# Antibody Fv replacements against a YgiT-type zinc finger protein

The target was the YgiT-type zinc finger domain-containing protein from Fodinibius salinus.

Target sequence: MNLVNGNGNGNSQRNNIQVSADELTVVECECGGSVFQQAHQIHKLSAAHPKNPTGEPQFMNLPVHICLNCGHVKTNQDLTE

Starting Fv, with heavy and light chains each numbered sequentially: VH: QVQLQQSDAELVKPGASVKISCKASGYTFEYYQIHWAKQKPEQGLEWIGYILLFLGLIKYNEKFKGKATLTADKSSSTAYMQLNSLTSEDSAVYFCKRHVPSHWGQGTTLTVSS VL: DIQMTQSPASLSVSVGETVTITCRASENIGKFLAWYQQKQGKSPQLLVYAASKLADGVPSRFSGSGSGTQYSLKINSLQSEDFGSYYCQHHTMQGVTFGGGTRLEIK

Here is the predicted structure of the unmutated complex.
């Protein structure tokens, strides 16, 4: 099976890692739940911000994983640990 | 290290309101539920409710709806519980705690005295 | 709402004994159960969560087990510092209640 990089700051490079399913571990919430909903928190850099040369608002999506049992939030950084 | 620091003990008159604070440190505050519990002397723990700031979720034990109001402030990493229309039945120690793995505040003693 | 029935309400035992405290949920809580110890005048401290995960720093003489609606906390070879009150709590988004507590006293 092919895996996606949880730590990537780029997303154009493909990783060709070959493993069987029993070589993987289930990511668990600290509460013991193992099912997550993926969502994004949208961050905005104002068009007026001194570090924004574009003259238009800029946006960044922060991906998060929300435990369906308790609502605890894991970021991609939390997944790499 | 994860720490929850609660506000000082309160002595108040019946009919008043009080707001107890719970300042968190050592973790990303808005990602975890903050729970509140009541404990009268020589009695068990009674769950009041929780707030989960990231999702905007607030849940109450039905017994405490109308008595307790839970809020939180991300910028100060502080959860608050307001108790309204106080009576002597509200005299207790009140705890905040983070969701599992749990860390507890030190407790805030509320005394309602005429 | 999920009700938690904890038993026994109190227990008088000697140092060195093995004790078991039980907690029954009114419906399936899927192993999402914690155990706390509270010494007189102190805040509760986490012993076990997710039914069987031992919290950091908790002695290995403590263990949790169970699934579905039936859960247990076991203390092997009781020590003098283990006396106090014990509480179970389910920990889900749906709601939270504590068990009624178990007071563990020296015989």
């Amino acid at each position: 099976m092919n895996l996606v990089n949880g730590n990537g700051n780029g997303n154009s490079q493909r990783n060709n890692i070959q493993v069987s399913a029993d070589e993987l571990t289930v990511v668990e919430c600290e509460c013991g739940g193992s099912v997550f909903q993926q969502a994004h928190q949208i961050h905005k850099l104002s068009a007026a911000h001194p570090k924004n040369p574009t003259g238009e608002p800029q946006f960044m999506n922060l991906p998060v994983h929300i435990c369906l049992n308790c609502g605890h939030v894991k970021t991609n950084q939390d997944l790499t640990e | 290290q994860v720490q929850l620091q609660q506000s000082d003990a309160e002595l108040v008159k019946p009919g008043a309101s009080v707001k107890i604070s719970c300042k968190a440190s050592g973790y990303t505050f808005e990602y975890y539920q903050i729970h509140w519990a009541k404990q009268k002397p020589e009695q068990g723990l009674e769950w009041i409710g929780y707030i989960l700031l990231f999702l905007g979720l607030i849940k109450y034990n039905e017994k405490f709806k109308g008595k307790a109001t839970l809020t939180a402030d991300k910028s100060s990493s502080t959860a608050y519980m307001q108790l309204n229309s106080l009576t002597s039945e509200d005299s207790a120690v009140y705890f905040c705690k983070r969701h599992v793995p749990s860390h507890w505040g030190q407790g805030t003693t509320l005394t309602v005295s005429s | 709402d999920i009700q938690m029935t904890q038993s026994p309400a109190s227990l008088s035992v000697s140092v060195g004994e093995t004790v078991t405290i039980t907690c029954r949920a009114s419906e399936n809580i899927g192993k999402f159960l914690a155990w706390y110890q509270q010494k007189q005048g102190k805040s509760p401290q986490l012993l076990v969560y997710a039914a069987s995960k031992l919290a950091d720093g908790v002695p290995s003489r403590f263990s949790g087990s169970g699934s579905g609606t039936q859960y247990s906390l076991k203390i092997n070879s009781l020590q003098s510092e283990d006396f106090g009150s014990y509480y179970c709590q389910h920990h889900t988004m749906q709601g939270v209640t504590f068990g009624g507590g178990t007071r563990l006293e020296i015989k």

Every structure and binding outcome here came from prediction, and nothing was measured.

## The heavy-chain CDR-H1 and CDR-H2 loops

Round 1 combined heavy L55Y with light H91S, and predicted affinity was about the same as for the starting design, which remained the reference. Heavy Tyr55 lay against target Ile66, as leucine had. Light Ser91 kept the backbone hydrogen bond to target Asn69 but lost histidine's contact with target Cys31. Elsewhere, heavy Tyr31 lost its backbone hydrogen bonds, while heavy Tyr32 and Val100 gained contacts, so the changes may have balanced out.

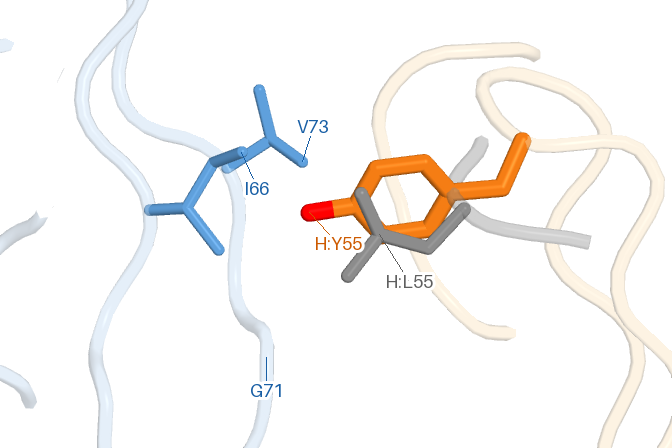
Heavy L55Y, with the old side chain in gray, the new one in orange, and target Ile66, Gly71 and Val73 in blue. Each close-up shows one of several predicted models, with close polar atoms joined by dashes; the text counts only contacts that most of the models share.

Round 2 tried heavy Y31D and L55Y with light T92V, and predicted affinity decreased. In the reference, heavy Tyr31 rested on target Val73 and Thr75 and formed backbone hydrogen bonds with target His72 and Val73. The variant could not be placed reliably. A short, charged aspartate may cover that surface poorly, although its effect could not be separated from the other replacements.

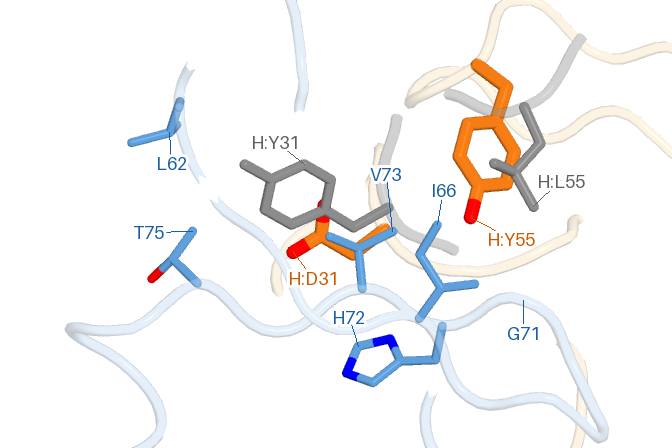
Heavy Y31D and L55Y near target Ile66, His72, Val73 and Thr75.

In round 3, heavy F54S left predicted affinity essentially unchanged and was not kept. The phenylalanine, in CDR-H2, had covered target Gln41, Val64 and Val73. Removing a ring from this partly nonpolar patch might have been expected to cost something, and with the variant's pose uncertain, the contacts did not explain the tolerance.

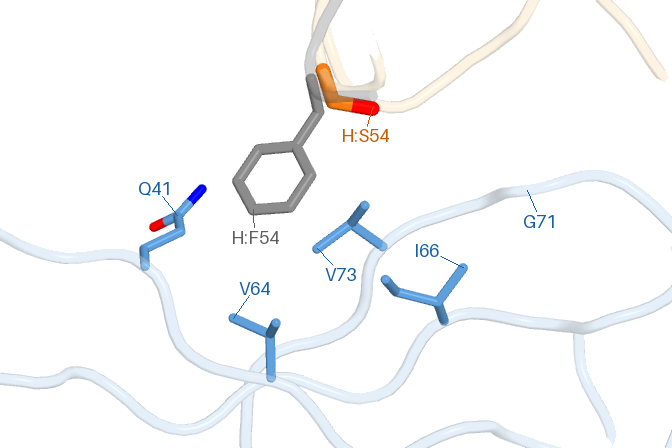
Heavy F54S beside target Gln41, Val64 and Val73.

## The light chain near target Glu28

Round 4 introduced light K53N in CDR-L2 and gave a predicted gain, making this design the reference. Light Lys53 had formed a salt bridge with target Glu28, whereas asparagine made no lasting contact. Light Lys31 took over the bridge, and heavy Val100 gained contacts with target Glu30 and His72, although heavy Tyr31 and Tyr32 lost hydrogen bonds. The benefit therefore seemed indirect, perhaps arising from a small resettling of the Fv.

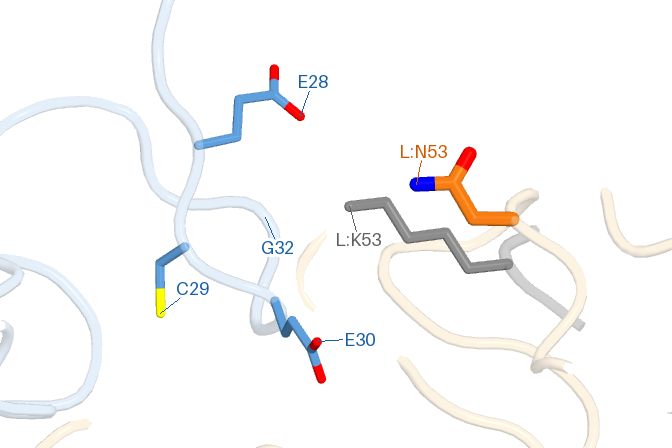
Light K53N near target Glu28, Glu30 and Gly32.

## Aromatic side chains across the interface

Round 5 brought together heavy Y31A, heavy Y32P and light T92I, with a negative predicted effect. Heavy Tyr31 had contacted target Val73 and Thr75, and heavy Tyr32 had leaned on target His72. Light Thr92 had only grazed target Asn69 and Cys70. No dependable pose emerged. Removing both rings, or constraining CDR-H1 with proline, could have accounted for the loss.

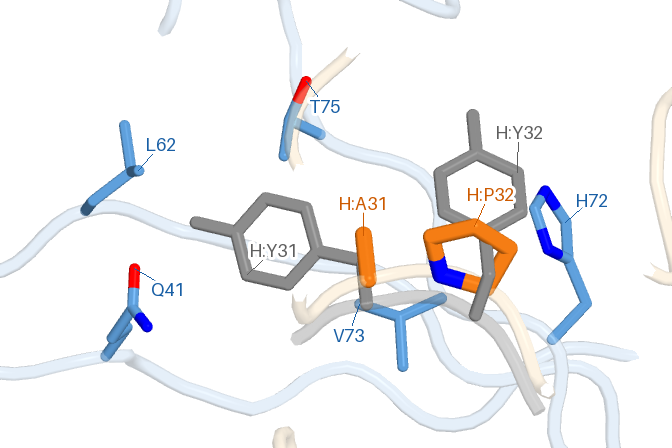
Heavy Y31A and Y32P with target His72, Val73 and Thr75.

Round 6 paired heavy L52W with light F32Q, and predicted affinity was far lower. Light Phe32 had spread across target Cys31, Gly32, Gly33 and Asn69, where the glycines leave backbone accessible to a flat ring. Heavy Leu52 had just reached target Gly71. Polar glutamine may have suited the first site poorly, or tryptophan may have crowded the second, but the modelled complex was too uncertain to say.

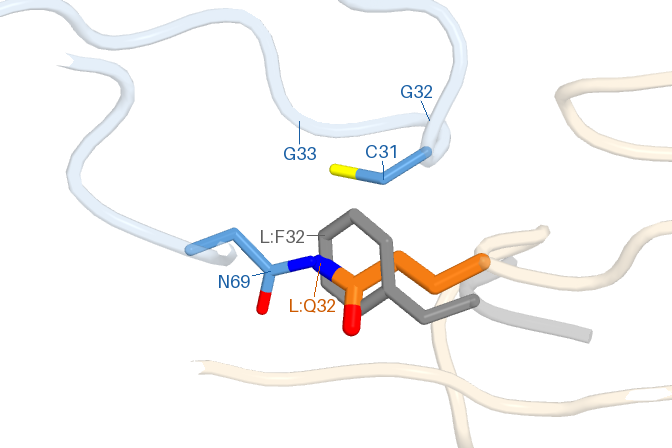
Light F32Q beside target Cys31, Gly32, Gly33 and Asn69.

Heavy F54E, alone in round 7, produced a predicted loss. The ring over target Gln41, Val64 and Val73 was gone, and no trustworthy arrangement was found. Serine had been tolerated here, albeit in the earlier reference, so the cost plausibly came from placing a negative charge beside the valines more than from losing the ring.

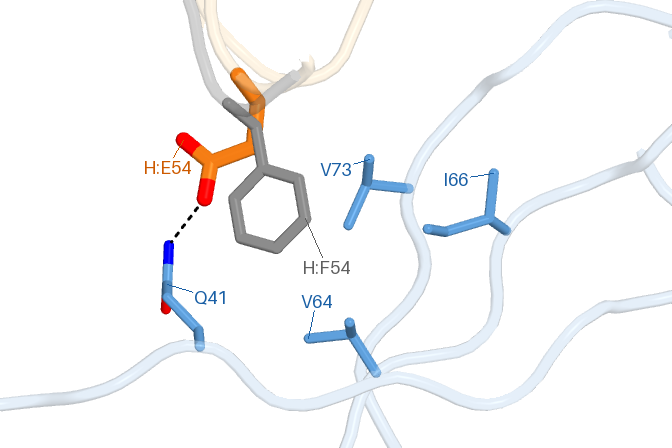
Heavy F54E near target Gln41, Val64, Ile66 and Val73.

In round 8, heavy Y31S and F54H decreased predicted affinity sharply. Both original rings had touched target Val73, and the variant had no well-defined position. Smaller, more polar residues at both sites may have left too little nonpolar cover for that target strand, though neither replacement was tested alone.

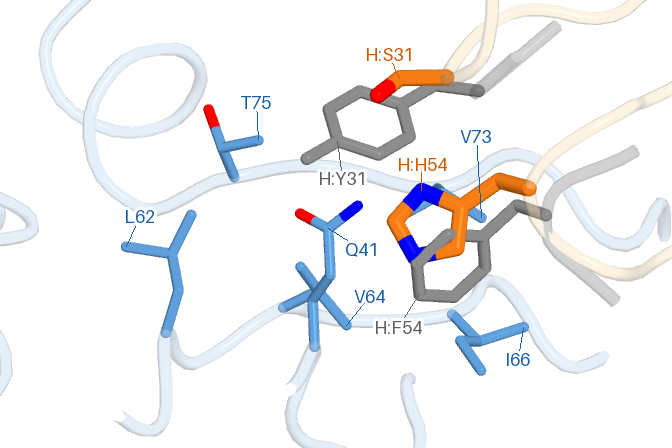
Heavy Y31S and F54H around target Gln41, Val64, Val73 and Thr75.

## CDR-H3 and the target's acidic loop

Round 9 made heavy Y31L, L55H and V100R, and the predicted loss was large. In the reference, heavy Val100 sat against target Glu30 and His72, heavy Leu55 against target Ile66, and heavy Tyr31 against target Val73 and Thr75. Arginine could in principle have paired with the glutamate, but there was no reliable structure to support that. Its bulk, or the disturbance of several packing sites together, may have been responsible.

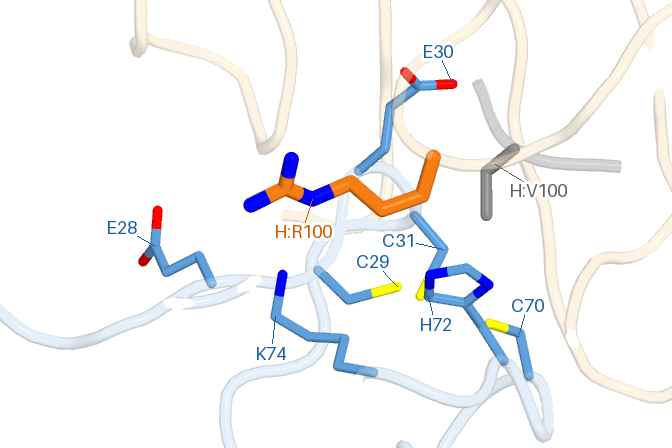
Heavy V100R among target Glu28, Glu30, Cys70 and His72.

Round 10 combined heavy L52I and P101R with light K31N for a neutral predicted effect, so the reference stood. Heavy Arg101 touched target Glu30 as proline had, without forming a salt bridge, and heavy Ile52 brushed target Gly71 and Val73. Light Asn31 gave up lysine's bridge to target Glu28 and its contact with target Gly32. Either that bridge mattered little or new contacts, such as heavy His99 with target His72, compensated.

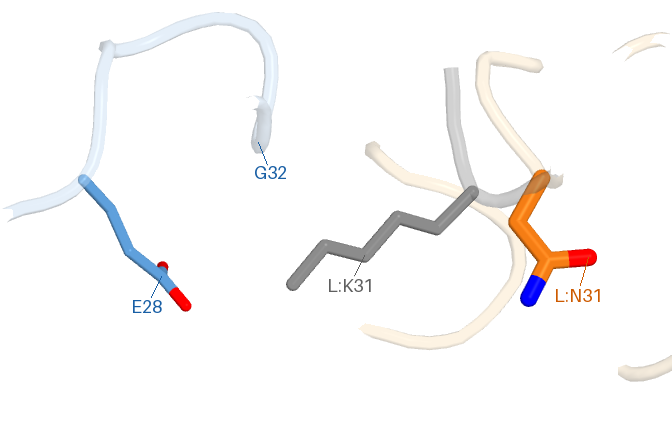
Light K31N beside target Glu28 and Gly32.

## CDR-L1 and the target's paired glycines

With light F32V and T92N in round 11, predicted affinity was lower. Light Val32 retained contact with target Gly32 and Asn69 but no longer reached target Cys31 or Gly33, and light Asn92 only skimmed target Asn69. Neighboring light Lys31 also lost its salt bridge. Reduced coverage of the target loop was a possible cause, but the replacement at light position 92 could also have contributed.

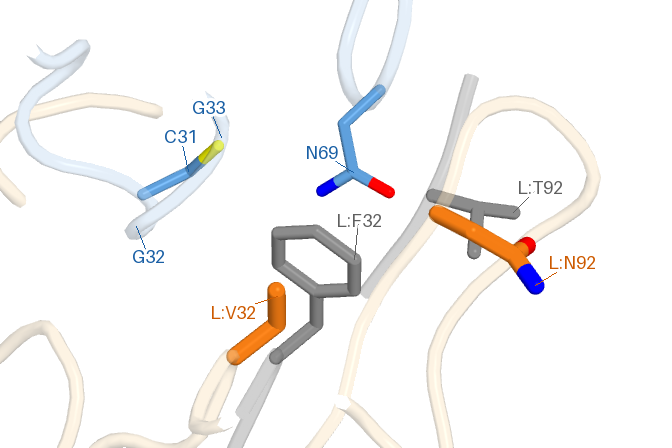
Light F32V and T92N with target Cys31, Gly32, Gly33 and Asn69.

Round 12 tried heavy Y32F and L52I with light F32I; predicted affinity hardly moved, and none was carried forward. Heavy Phe32 kept the contact with target His72, suggesting that the tyrosine hydroxyl was dispensable. Light Ile32 still met target Cys31, Gly32 and Asn69, although light Lys31 again lost its bridge. In this combination, an aliphatic side chain could apparently stand in for the light-chain ring.

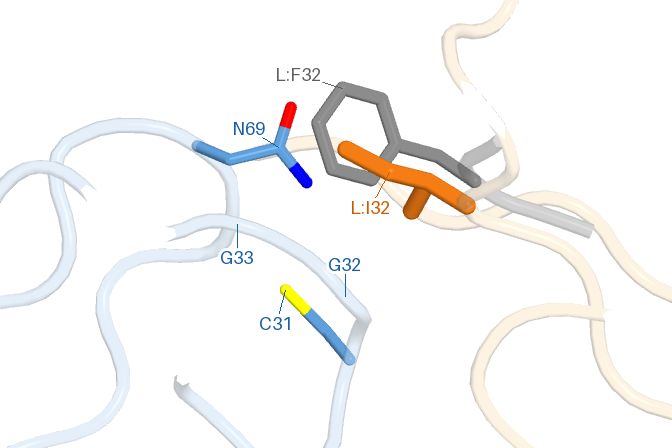
Light F32I near target Cys31, Gly32, Gly33 and Asn69.

Round 13 tested light F32A alone, and the predicted effect was negative. Alanine made only glancing contact with target Cys31 and Asn69 and none with the glycines. Light Lys31 also came away from target Gly32, and heavy Tyr31 from target Val73. A methyl group was probably too small to seat CDR-L1 against this surface.

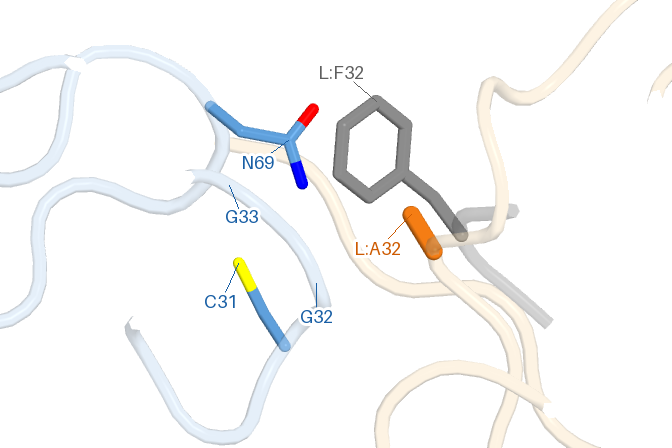
Light F32A opposite target Cys31, Gly32, Gly33 and Asn69.

In round 14, light K31R, F32I and H91N increased predicted affinity, and all three entered the reference. Light Asn91 exchanged histidine's contact with target Cys31 for a backbone hydrogen bond to target Asn69. Light Ile32 rested on target Gly32 and Asn69, while light Arg31 touched the target only faintly and lacked lysine's salt bridge. Heavy Phe54 also reached target Ile66. The new hydrogen bond may have helped, but no replacement could be credited alone. Isoleucine met the same residues as valine had in round 11, so those contacts did not explain the opposite outcomes.

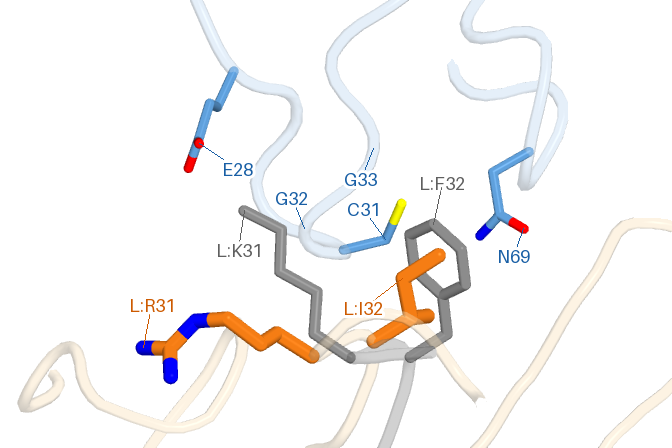
Light K31R and F32I near target Glu28, Cys31, Gly32 and Asn69.

Round 15 combined heavy Y32E with light R31L and I32L, and predicted affinity fell steeply. Heavy Tyr32 had lain against target His72, light Ile32 against target Gly32 and Asn69, and light Arg31 at the edge of the target loop. The new contacts could not be established. Adding a carboxylate and removing a positive charge may have been unfavorable near target Glu28 and Glu30, and leucine's different branching could also have mattered.

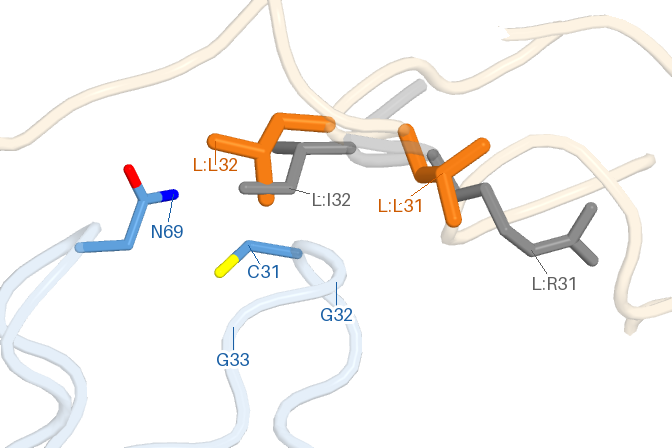
Light R31L and I32L beside target Cys31, Gly32, Gly33 and Asn69.

## Around target Glu30 and His72

Heavy Y32T, L55V and V100L gave a predicted loss in round 16. Heavy Thr32 formed a hydrogen bond with target His72 in place of ring packing, and heavy Leu100 added target Cys31 to valine's contacts. However, the shorter heavy Val55 lost target Ile66, and heavy Pro101 lost target Glu30. The missing packing may have outweighed the new interactions.

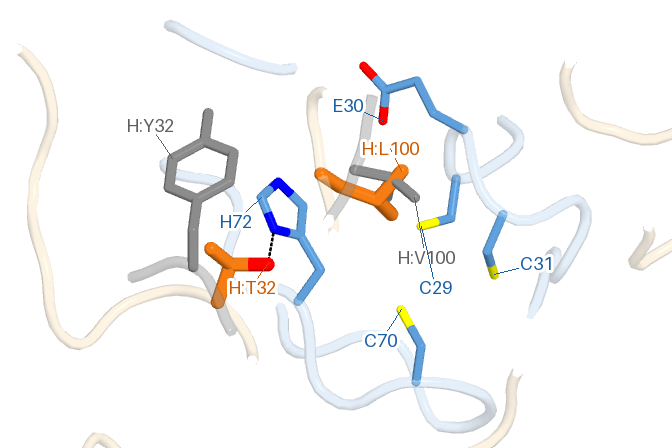
Heavy Y32T and V100L with target Glu30, Cys31 and His72.

Round 17 paired heavy V100P with light I32P; the predicted effect was positive, and the variant became the reference. Heavy Pro100 kept target Glu30 and His72 and added target Cys31 and Cys70, while light Pro32 preserved isoleucine's contacts. Heavy Tyr31 regained backbone hydrogen bonds with target His72 and Val73, though some contacts disappeared, including heavy Phe54 with target Ile66. Proline's compact ring may have improved the fit or held either loop in a suitable shape, but the two replacements were not separated.

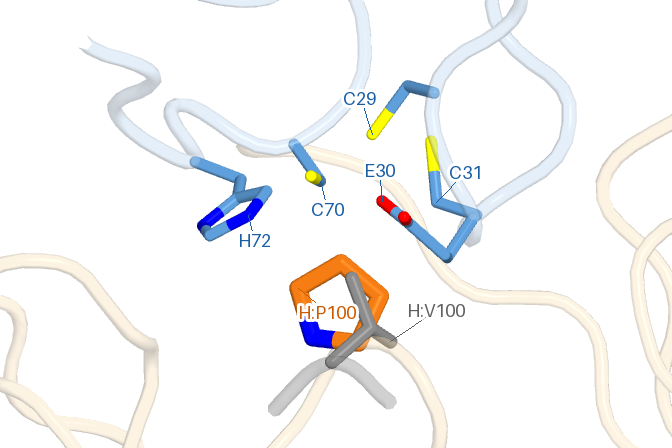
Heavy V100P among target Glu30, Cys31, Cys70 and His72.

Round 18 made the framework replacement light Y49F, with no appreciable change in predicted affinity, and the reference was retained. Both rings lay against target Glu30, suggesting that the hydroxyl contributed little.

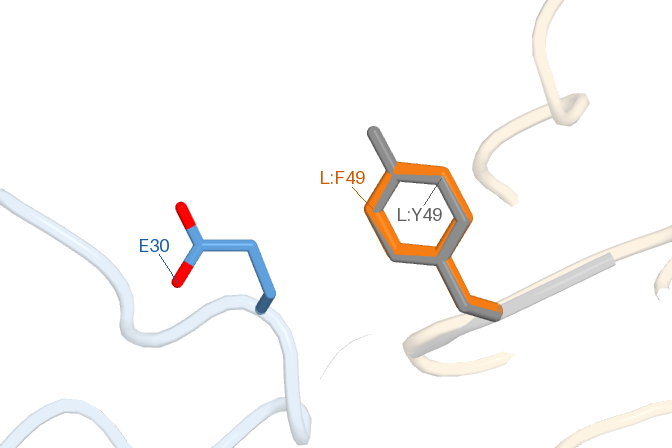
Light Y49F beside target Glu30.

## The whole interface

The best design came from round 17 and carried heavy V100P with light K31R, F32P, K53N and H91N. Its predicted affinity was far higher than that of the starting Fv, and its interface was modelled with moderate confidence.

Final Fv: VH: QVQLQQSDAELVKPGASVKISCKASGYTFEYYQIHWAKQKPEQGLEWIGYILLFLGLIKYNEKFKGKATLTADKSSSTAYMQLNSLTSEDSAVYFCKRHPPSHWGQGTTLTVSS VL: DIQMTQSPASLSVSVGETVTITCRASENIGRPLAWYQQKQGKSPQLLVYAASNLADGVPSRFSGSGSGTQYSLKINSLQSEDFGSYYCQHNTMQGVTFGGGTRLEIK

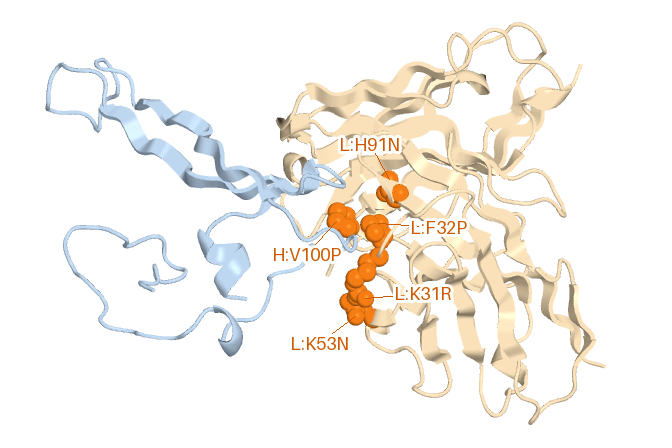
The final complex, with the target in pale blue, the binder in pale orange, and side chains that differ from the start as orange spheres.

At the target's cysteine-bearing loops, the predictions favored compact, nonpolar side chains. Proline served at heavy position 100, against target Glu30, Cys31, Cys70 and His72. Light position 32 accommodated phenylalanine, isoleucine or proline over target Gly32 and Asn69, but valine and leucine appeared only in combinations with predicted losses. Hydrogen bonds involving backbone completed this region, linking light Asn91 and Met93 to target Asn69 and heavy Gln33 to target Cys70.

Along the target's strands, the predictions favored keeping heavy Tyr31 on target Val73, an aromatic ring at heavy position 32 on target His72, and heavy Phe54 and Leu55 over target Val64, Ile66 and Val73. Near the acidic loop, they preferred asparagine to lysine at light position 53 and accepted either tested ring at light position 49. Light Arg31 bridged to target Glu28 in the final model, but such a bridge did not consistently track predicted affinity.

The clearest things to avoid, each tested alone, were glutamate at heavy position 54 and alanine at light position 32. Less directly, the predictions also disfavored combinations that stripped rings from CDR-H1 or put bulky residues at heavy positions 52 and 100.